# A minibinder for 4a-hydroxytetrahydrobiopterin dehydratase

The target is 4a-hydroxytetrahydrobiopterin dehydratase from unclassified Nitrosomonadales.

Target sequence: MKLNDKDINSALLDLDGWVIDGSRIKKIIPMYNWKGVMMLANAIGHIAERAWHHPDILLSFSSITVFLSTHDVGGISQKDIALAKKIDDLINWDPSKDDGSLEGNPLGSEHRYIAK

Starting binder: GKPSLSIKVLRQTKNSALLNIRVGDRSKEVEVKLSKIEKLLGESALTVIIMRRIAKEMRAQGVVIKSVDISDDESGKKKVIKYDTENGEASVTV

Predicted complex (target, then binder):
């Protein structure tokens, strides 16, 4: 079901960095390096395949742009919002802050790939 | 009842805004500046970032936001952000 503008705008309150782009929503994710771009694109592809809802993804040397829309309704649906949230969860997950079992990336530029 | 809300734009450029957010007798100035990457998101980026920053501040002061809408102003050159909250409605033109 196609969302109206009010529902989309309200959903954007709880998403991280997503904006409206015509009949789609989009996010630009800055990256430190190309291998990080390729790794994150693959991870996004994995969750999209599991969800059976697929974004358009533009890979650039130092960024990934993700576009979400629902073709069969000609706009943005709850599927786009739900997948956008999963992508945010993927990007924003800090393993060191769960239960302490995982330390996360060591501090230092060579191990980090998502730029803030 | 619940404290009243008002939102005022103190200053705005193409890529930045200074806002005053008042909840009851308390007010806070909030500055929004687009990063280099955020500027690439297109012309709606500043509006959405302002919307989220106001919402963050309102929620920090205990305001429950039910919904938000973005529409064009009567000139078509600016955007109106309208919040429906438990403290009543509030809007700002940006």
């Amino acid at each position: 079901m196609k969302l109206n503008d009010k529902d989309i705008n309200s959903a954007l309150l709880d998403l991280d960095g997503w904006v409206i782009d015509g009949s789609r929503i989009k996010k630009i994710i800055p990256m430190y390096n190309w291998k990080g771009v390729m790794m994150l694109a693959n991870a996004i592809g994995h969750i999209a395949e599991r969800a059976w809802h697929h974004p358009d993804i533009l890979l650039s040397f130092s960024s990934i742009t993700v576009f979400l829309s629902t073709h069969d309704v000609g706009g943005i649906s709850q599927k786009d919002i739900a997948l956008a949230k999963k992508i945010d969860d993927l990007i924003n997950w800090d393993p060191s802050k769960d239960d302490g079992s995982l330390e996360g990336n060591p501090l230092g530029s060579e191990h980090r790939y998502i730029a803030k | 009842g619940k404290p009243s809300l008002s939102i005022k734009v103190l200053r705005q450029t193409k890529n930045s805004a200074l806002l005053n957010i008042r909840v009851g007798d308390r007010s806070k100035e909030v500055e929004v500046k687009l990063s280099k990457i955020e500027k690439l998101l297109g012309e709606s980026a500043l509006t959405v970032i302002i919307m989220r920053r106001i919402a963050k501040e309102m929620r920090a002061q205990g305001v429950v936001i039910k919904s938000v809408d973005i529409s064009d102003d009567e000139s078509g050159k600016k955007k109106v952000i309208k919040y429906d909250t438990e403290n009543g409605e509030a809007s700002v033109t940006v």

All structures and effects on binding described here are computed by a model, and none is measured.

## Binder helix 2 and the target helix

The first variant, M51→Q with S67→N, ranks far worse than the starting design, which remains the current lead. Binder M51, in helix 2, packs against target L12 and L13, while S67, in strand 4, only grazes target K6 and S10. The model cannot place the variant with confidence. A polar amide is plausibly a poor partner for leucines, although the effects of the two edits cannot be separated.

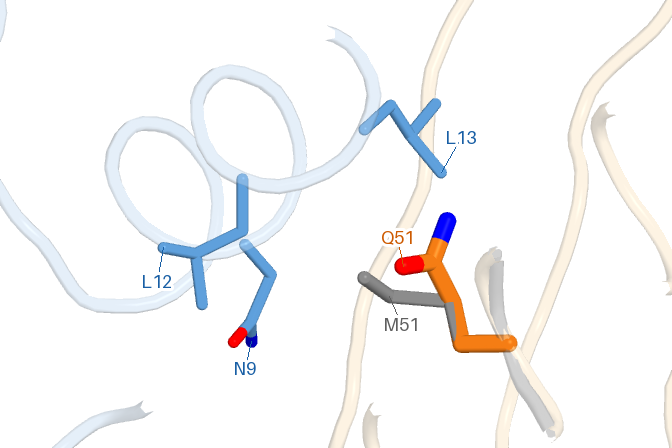
M51→Q overlaid on the earlier pose near target N9, L12 and L13, with the old side chain in gray, the new one in orange and target residues in blue. Throughout, dashed lines are the polar contacts of just the one model drawn; only those that persist from model to model count as bonds in the text.

With A55→F alone, the binder is much less likely to bind, by the model. A55 sits a turn further along helix 2 and makes only slight contact with target L13. No reliable pose emerges with phenylalanine, which suggests that the space beside this leucine is too tight for an aromatic ring.

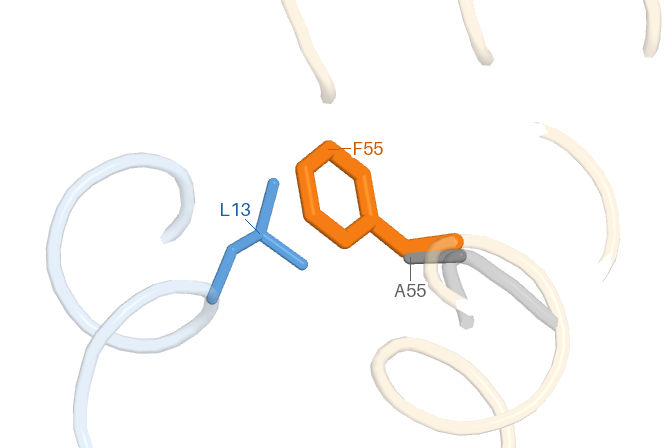
A55→F beside target L13.

R52→Y is expected to give a far weaker binder. From helix 2, R52 hydrogen-bonds to the backbone of target L12 and L15 and forms a salt bridge with target D16. Arginine suits the end of a helix, where backbone carbonyls lack partners. Tyrosine has neither its charge nor its array of hydrogen-bond donors, which may be why the pose becomes uncertain.

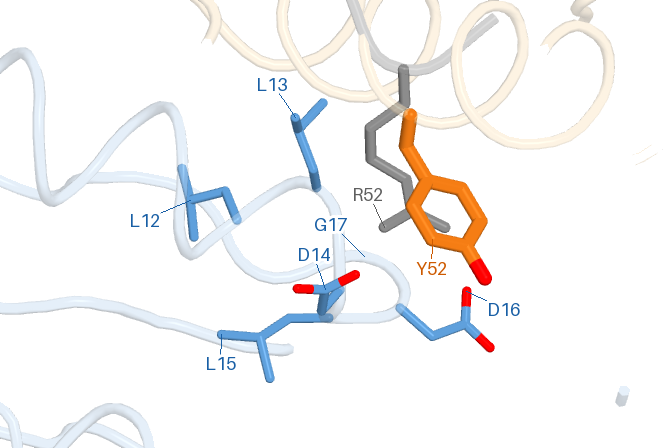
R52→Y beside the target segment from L12 to G17.

## Helix 1, strand 4 and the helix between them

A variant combining I37→Q, L41→F, R52→M and A55→V ranks far below the current lead. In binder helix 1, I37 rests on target I28 and P30, and L41 lies against target V19, K26 and I28, with a backbone hydrogen bond to K26. The edits put a polar group and a bulky ring on this largely nonpolar patch, remove the charge at 52 and enlarge residue 55. Any of these could account for the lack of a dependable pose.

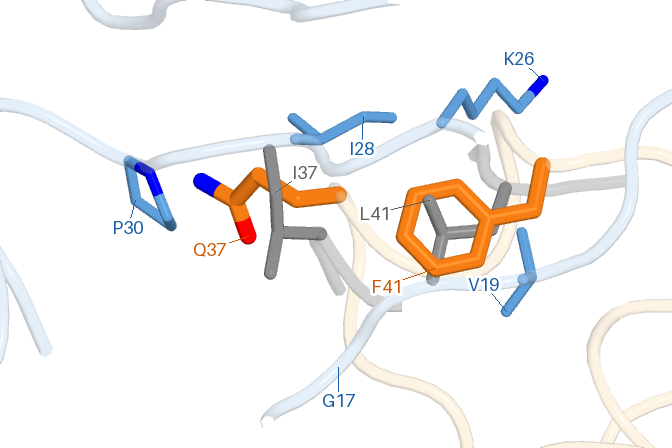
L41→F and I37→Q near target V19, K26, I28 and P30.

Together, V68→K and D69→R make binding much less likely in the model. On binder strand 4, V68 packs against target N9, S10 and L13 and hydrogen-bonds to S10 through its backbone. D69 lies against target K6 and hydrogen-bonds to N9. The variant finds no settled position, perhaps because it brings long, positive side chains close to the positive K6.

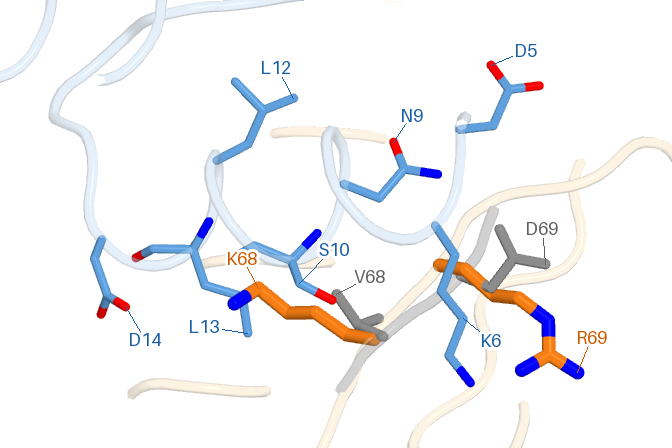
V68→K and D69→R overlaid on the earlier pose near target K6, N9, S10 and L13.

The pair L40→A and L41→A ranks worse. Binder residue 40 brushes target K26 and I28 both before and after the edit. Residue 41 retains its backbone hydrogen bond to K26 but loses its packing on target V19, K26 and I28. That loss is the likeliest cause, since a methyl group cannot cover the surface that leucine does.

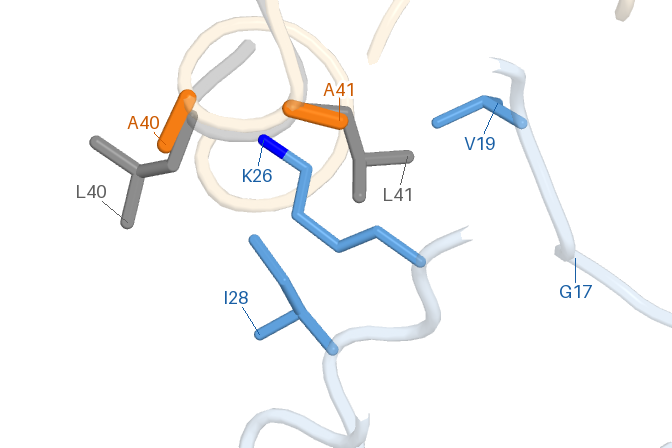
L41→A and L40→A facing target V19, K26 and I28.

A much weaker binder is predicted when R52→K, A55→L, R59→D and D69→V are combined, and its pose is unresolved. In the current lead, R59 of helix 2 forms a salt bridge with target D14, so aspartate here would turn attraction into repulsion. Lysine at 52 keeps the charge but offers fewer hydrogen bonds, leucine at 55 may crowd target L13, and valine at 69 has no polar group for target N9. Their separate shares are unknown.

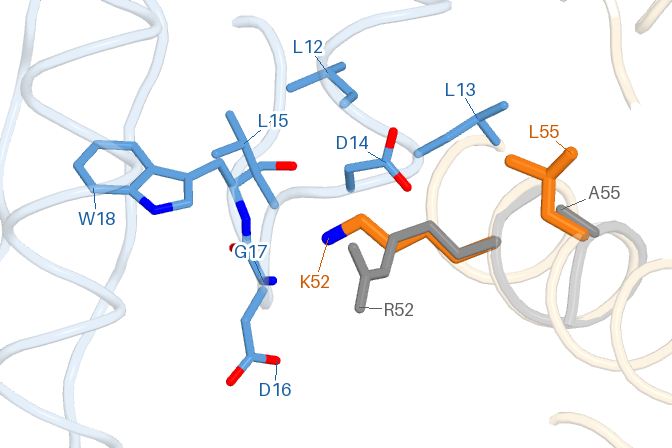
R52→K and A55→L overlaid on the earlier pose along the target segment from L12 to W18.

The variant carrying A45→V, R52→A, D69→V and I70→V also ranks far worse and cannot be positioned reliably. Binder A45, in helix 2, just reaches target V19, and I70, in strand 4, packs on target N9. The edits at those positions are chemically modest. Removing the polar groups of both R52 and D69 seems the more probable cause, though neither change is isolated here.

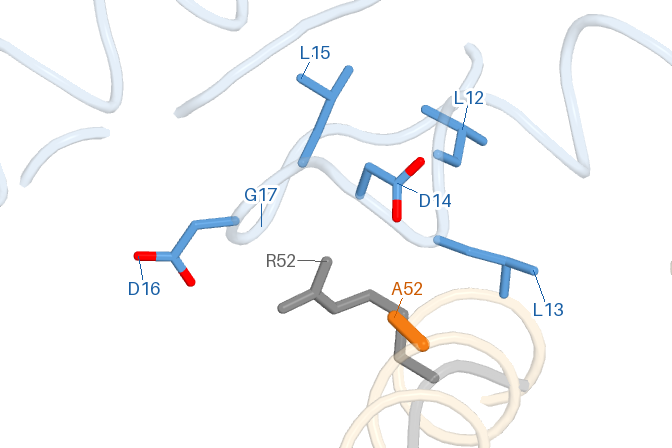
R52→A beside the target segment from L12 to G17.

I37→V leaves the ranking about the same and is not carried forward. Like isoleucine, the valine packs on target I28 and P30. Both are branched and hydrophobic, and the extra carbon of isoleucine appears to add little.

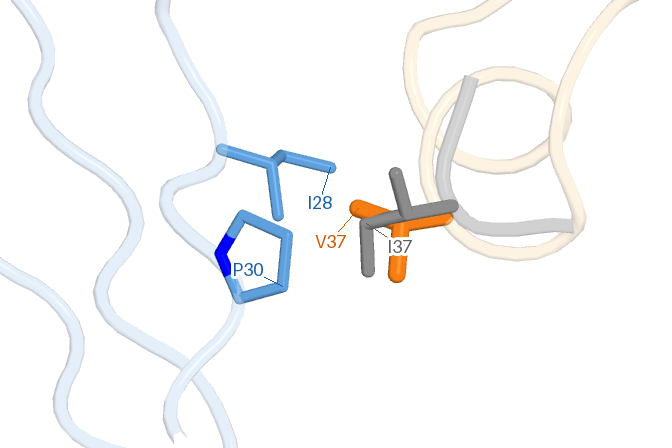
I37→V against target I28 and P30.

## The central hydrophobic patch and its neighbors

With M51→R and R59→I, the model finds binding far less likely. The first edit places a charge where methionine meets target L12 and L13, and the second removes the partner of target D14. No trustworthy pose results. As with glutamine at 51, a polar group may be unwelcome against the leucines, but a second edit again clouds the reading.

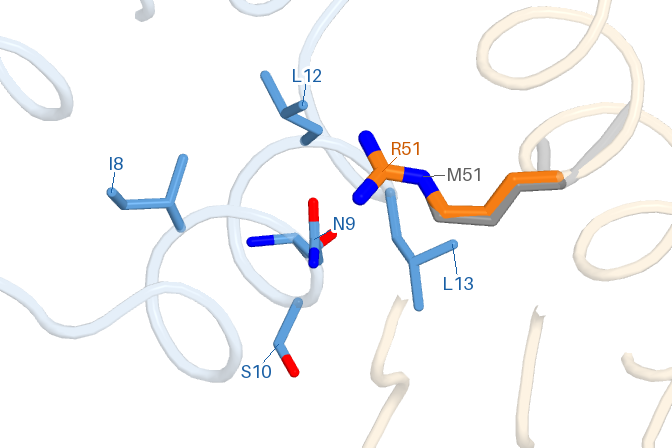
M51→R overlaid on the earlier pose near target N9, L12 and L13.

I65→D with V68→A ranks far behind the current lead. Binder I65, in the loop before strand 4, lightly touches target L13, on which V68 also packs. The pair brings a carboxylate toward this leucine while trimming its nonpolar cover. With the pose uncertain, the drop cannot be assigned to either edit.

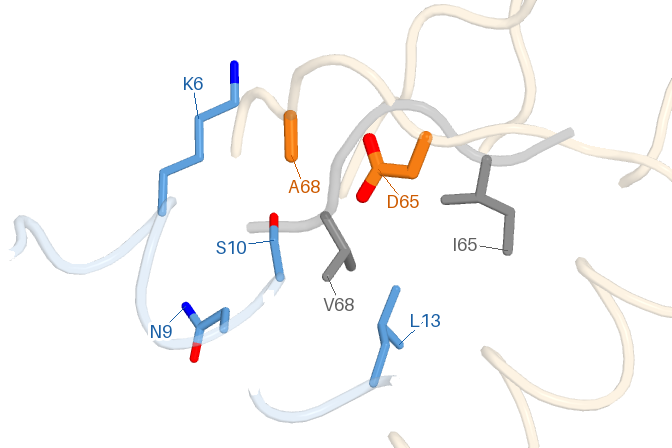
V68→A and I65→D overlaid on the earlier pose near target N9, S10 and L13.

The set L41→F, S44→E, S67→N and I70→D is expected to weaken binding greatly. Binder S44, in the loop after helix 1, hydrogen-bonds to the backbone of target I20, and the longer, charged glutamate is unlikely to reproduce that geometry. The ring at 41 may fit the target's strands poorly, and aspartate at 70 replaces a nonpolar contact with target N9. The model offers no firm pose from which to decide among these explanations.

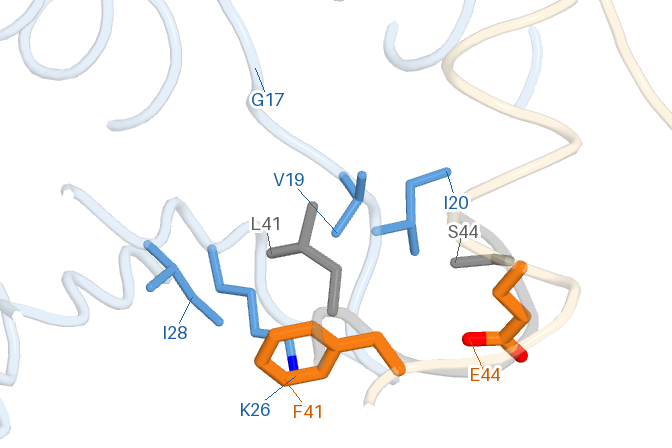
L41→F and S44→E overlaid on the earlier pose near target V19, I20, K26 and I28.

Combining A45→Y, V48→A, R52→A and I70→L yields a variant that ranks far worse. In helix 2, V48 packs on target L12 and V19, whereas alanine reaches only V19. A52 makes no lasting contact, L70 merely skims target N9, and the large Y45 only brushes target G17 and V19. Binder L41 also stops packing on target V19 and K26, and M51 on target L12. The whole interface appears to loosen, plausibly because its center is underfilled.

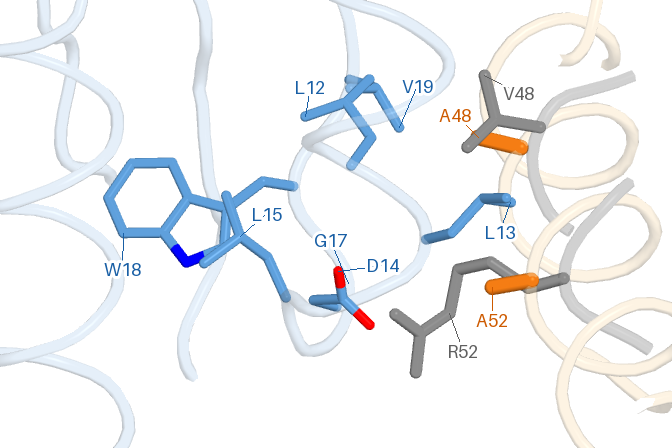
R52→A and V48→A near target L12, L15, G17 and V19.

M51→F with R52→Y is far less likely to bind, by the model, and has no well-defined pose. Rigid rings replace the flexible side chains that meet target L12, L13 and the adjoining loop. Because R52→Y causes a large drop alone, this variant says little about phenylalanine at 51.

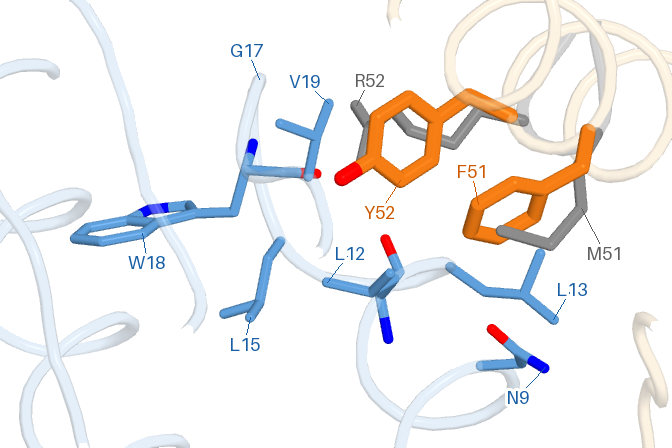
R52→Y and M51→F overlaid on the earlier pose near target L12, L13, L15 and G17.

The single edit V48→F ranks better, and this variant becomes the current lead. Phenylalanine keeps valine's contacts with target L12 and V19 and extends to target I20. The ring probably fills a hydrophobic space between the target's helix and strand that valine leaves partly empty. The gain comes even though binder M51 no longer packs on target L12 and R52 loses its hydrogen bond to the backbone of target L15.

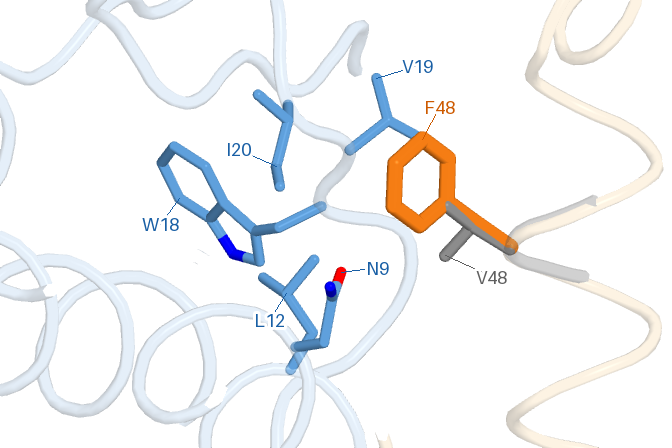
V48→F among target L12, W18, V19 and I20.

## Loops and the periphery

Adding S44→N and S71→T gives what is expected to be a stronger binder, and both edits are retained. In the F48 design, binder S44 has only a glancing contact with target I20, and N44 has no persistent contact. Residue 71, in strand 4, makes no steady contact in either form. Elsewhere, binder M51 regains target L12 and I65 packs on target L13. Binder L41 stops packing on target K26, and the backbone hydrogen bond to K26 passes from L41 to L40. A small shift in how the binder sits may be responsible, but neither edit can be credited alone.

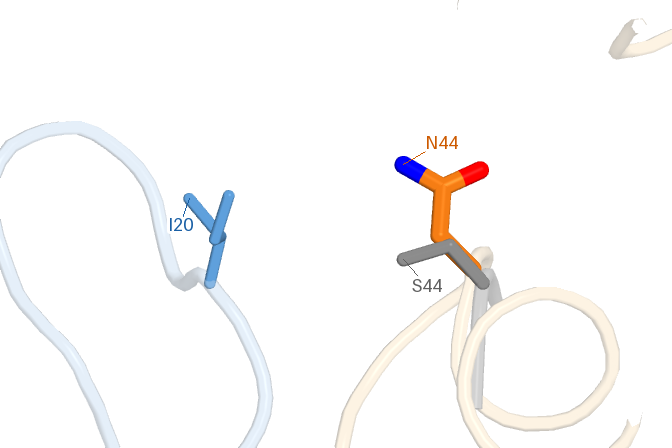
S44→N near target I20.

A variant with S4→P, K33→T, V68→A and K82→S ranks better again and takes over as the current lead. Binder positions 4, 33 and 82, in a loop and strands 3 and 5, have no steady target contact before or after. A68 gives up valine's packing on target N9 and S10 but keeps the backbone hydrogen bond to S10 and the contact with target L13. Binder D69 recovers the hydrogen bond to target N9 seen in the starting design. The smaller side chain may let the strand settle closer, although the remote edits could also contribute. Alanine is evidently tolerated here, which points toward I65→D, or the different background, as the source of the earlier drop.

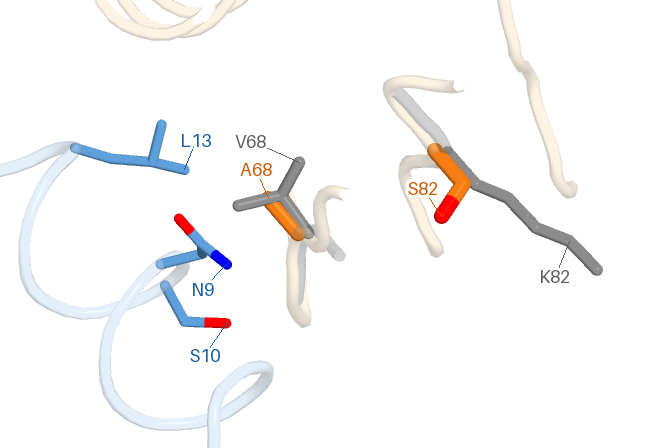
V68→A and K82→S, with target N9, S10 and L13 drawn.

With I49→K and Q61→M, the model rates binding as more likely, and both edits are kept. Neither of these helix 2 positions makes steady contact with the target, before or after. The contacts do not explain the gain, which may arise within the binder itself.

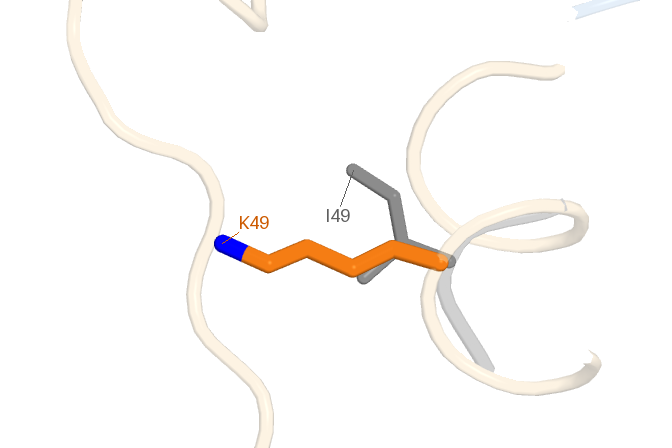
I49→K, with no target residue close enough to be drawn.

## The complete interface

The best design overall carries S4→P, K33→T, S44→N, V48→F, I49→K, Q61→M, V68→A, S71→T and K82→S. It ranks far better than the starting design, and its predicted interface is confident.

Final binder: GKPPLSIKVLRQTKNSALLNIRVGDRSKEVEVTLSKIEKLLGENALTFKIMRRIAKEMRAMGVVIKSADITDDESGKKKVISYDTENGEASVTV

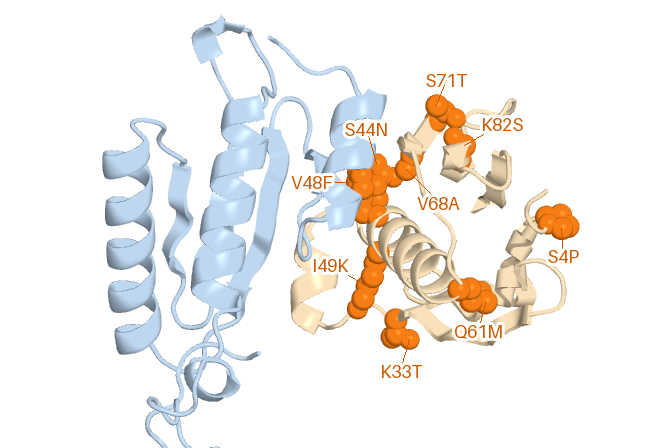
The final complex, with the target in pale blue, the binder in pale orange and side chains that differ from the start as orange spheres.

The predictions favor a hydrophobic center on binder helix 2. F48, the only gain traced to a single edit, covers target L12, V19 and I20. Beside it, M51 lies against target N9, L12 and L13, and a small A55 packs on L13. Arginine is favored at 52, where it ends up packing on target L12 and G17 and hydrogen-bonding to the backbone of W18. Every variant that replaces it ranks far worse. R59 supplies a positive partner for target D14.

On helix 1, the model favors aliphatic side chains: isoleucine or valine at 37 for target I28 and P30, and leucine at 41 for target V19, K26, K27 and I28. The backbone of L40 hydrogen-bonds to K26. On strand 4, a small nonpolar residue at 68 touches target L13 while its backbone bonds to S10, D69 meets target K6 and N9, and I70 packs on N9.

The clearest edits to avoid, by these predictions, are phenylalanine at 55 and tyrosine at 52. Combined edits also argue, less directly, against polar residues at 51, alanine or phenylalanine at 41, loss of the positive charge at 59, aspartate at 65 and positive charges at 68 and 69.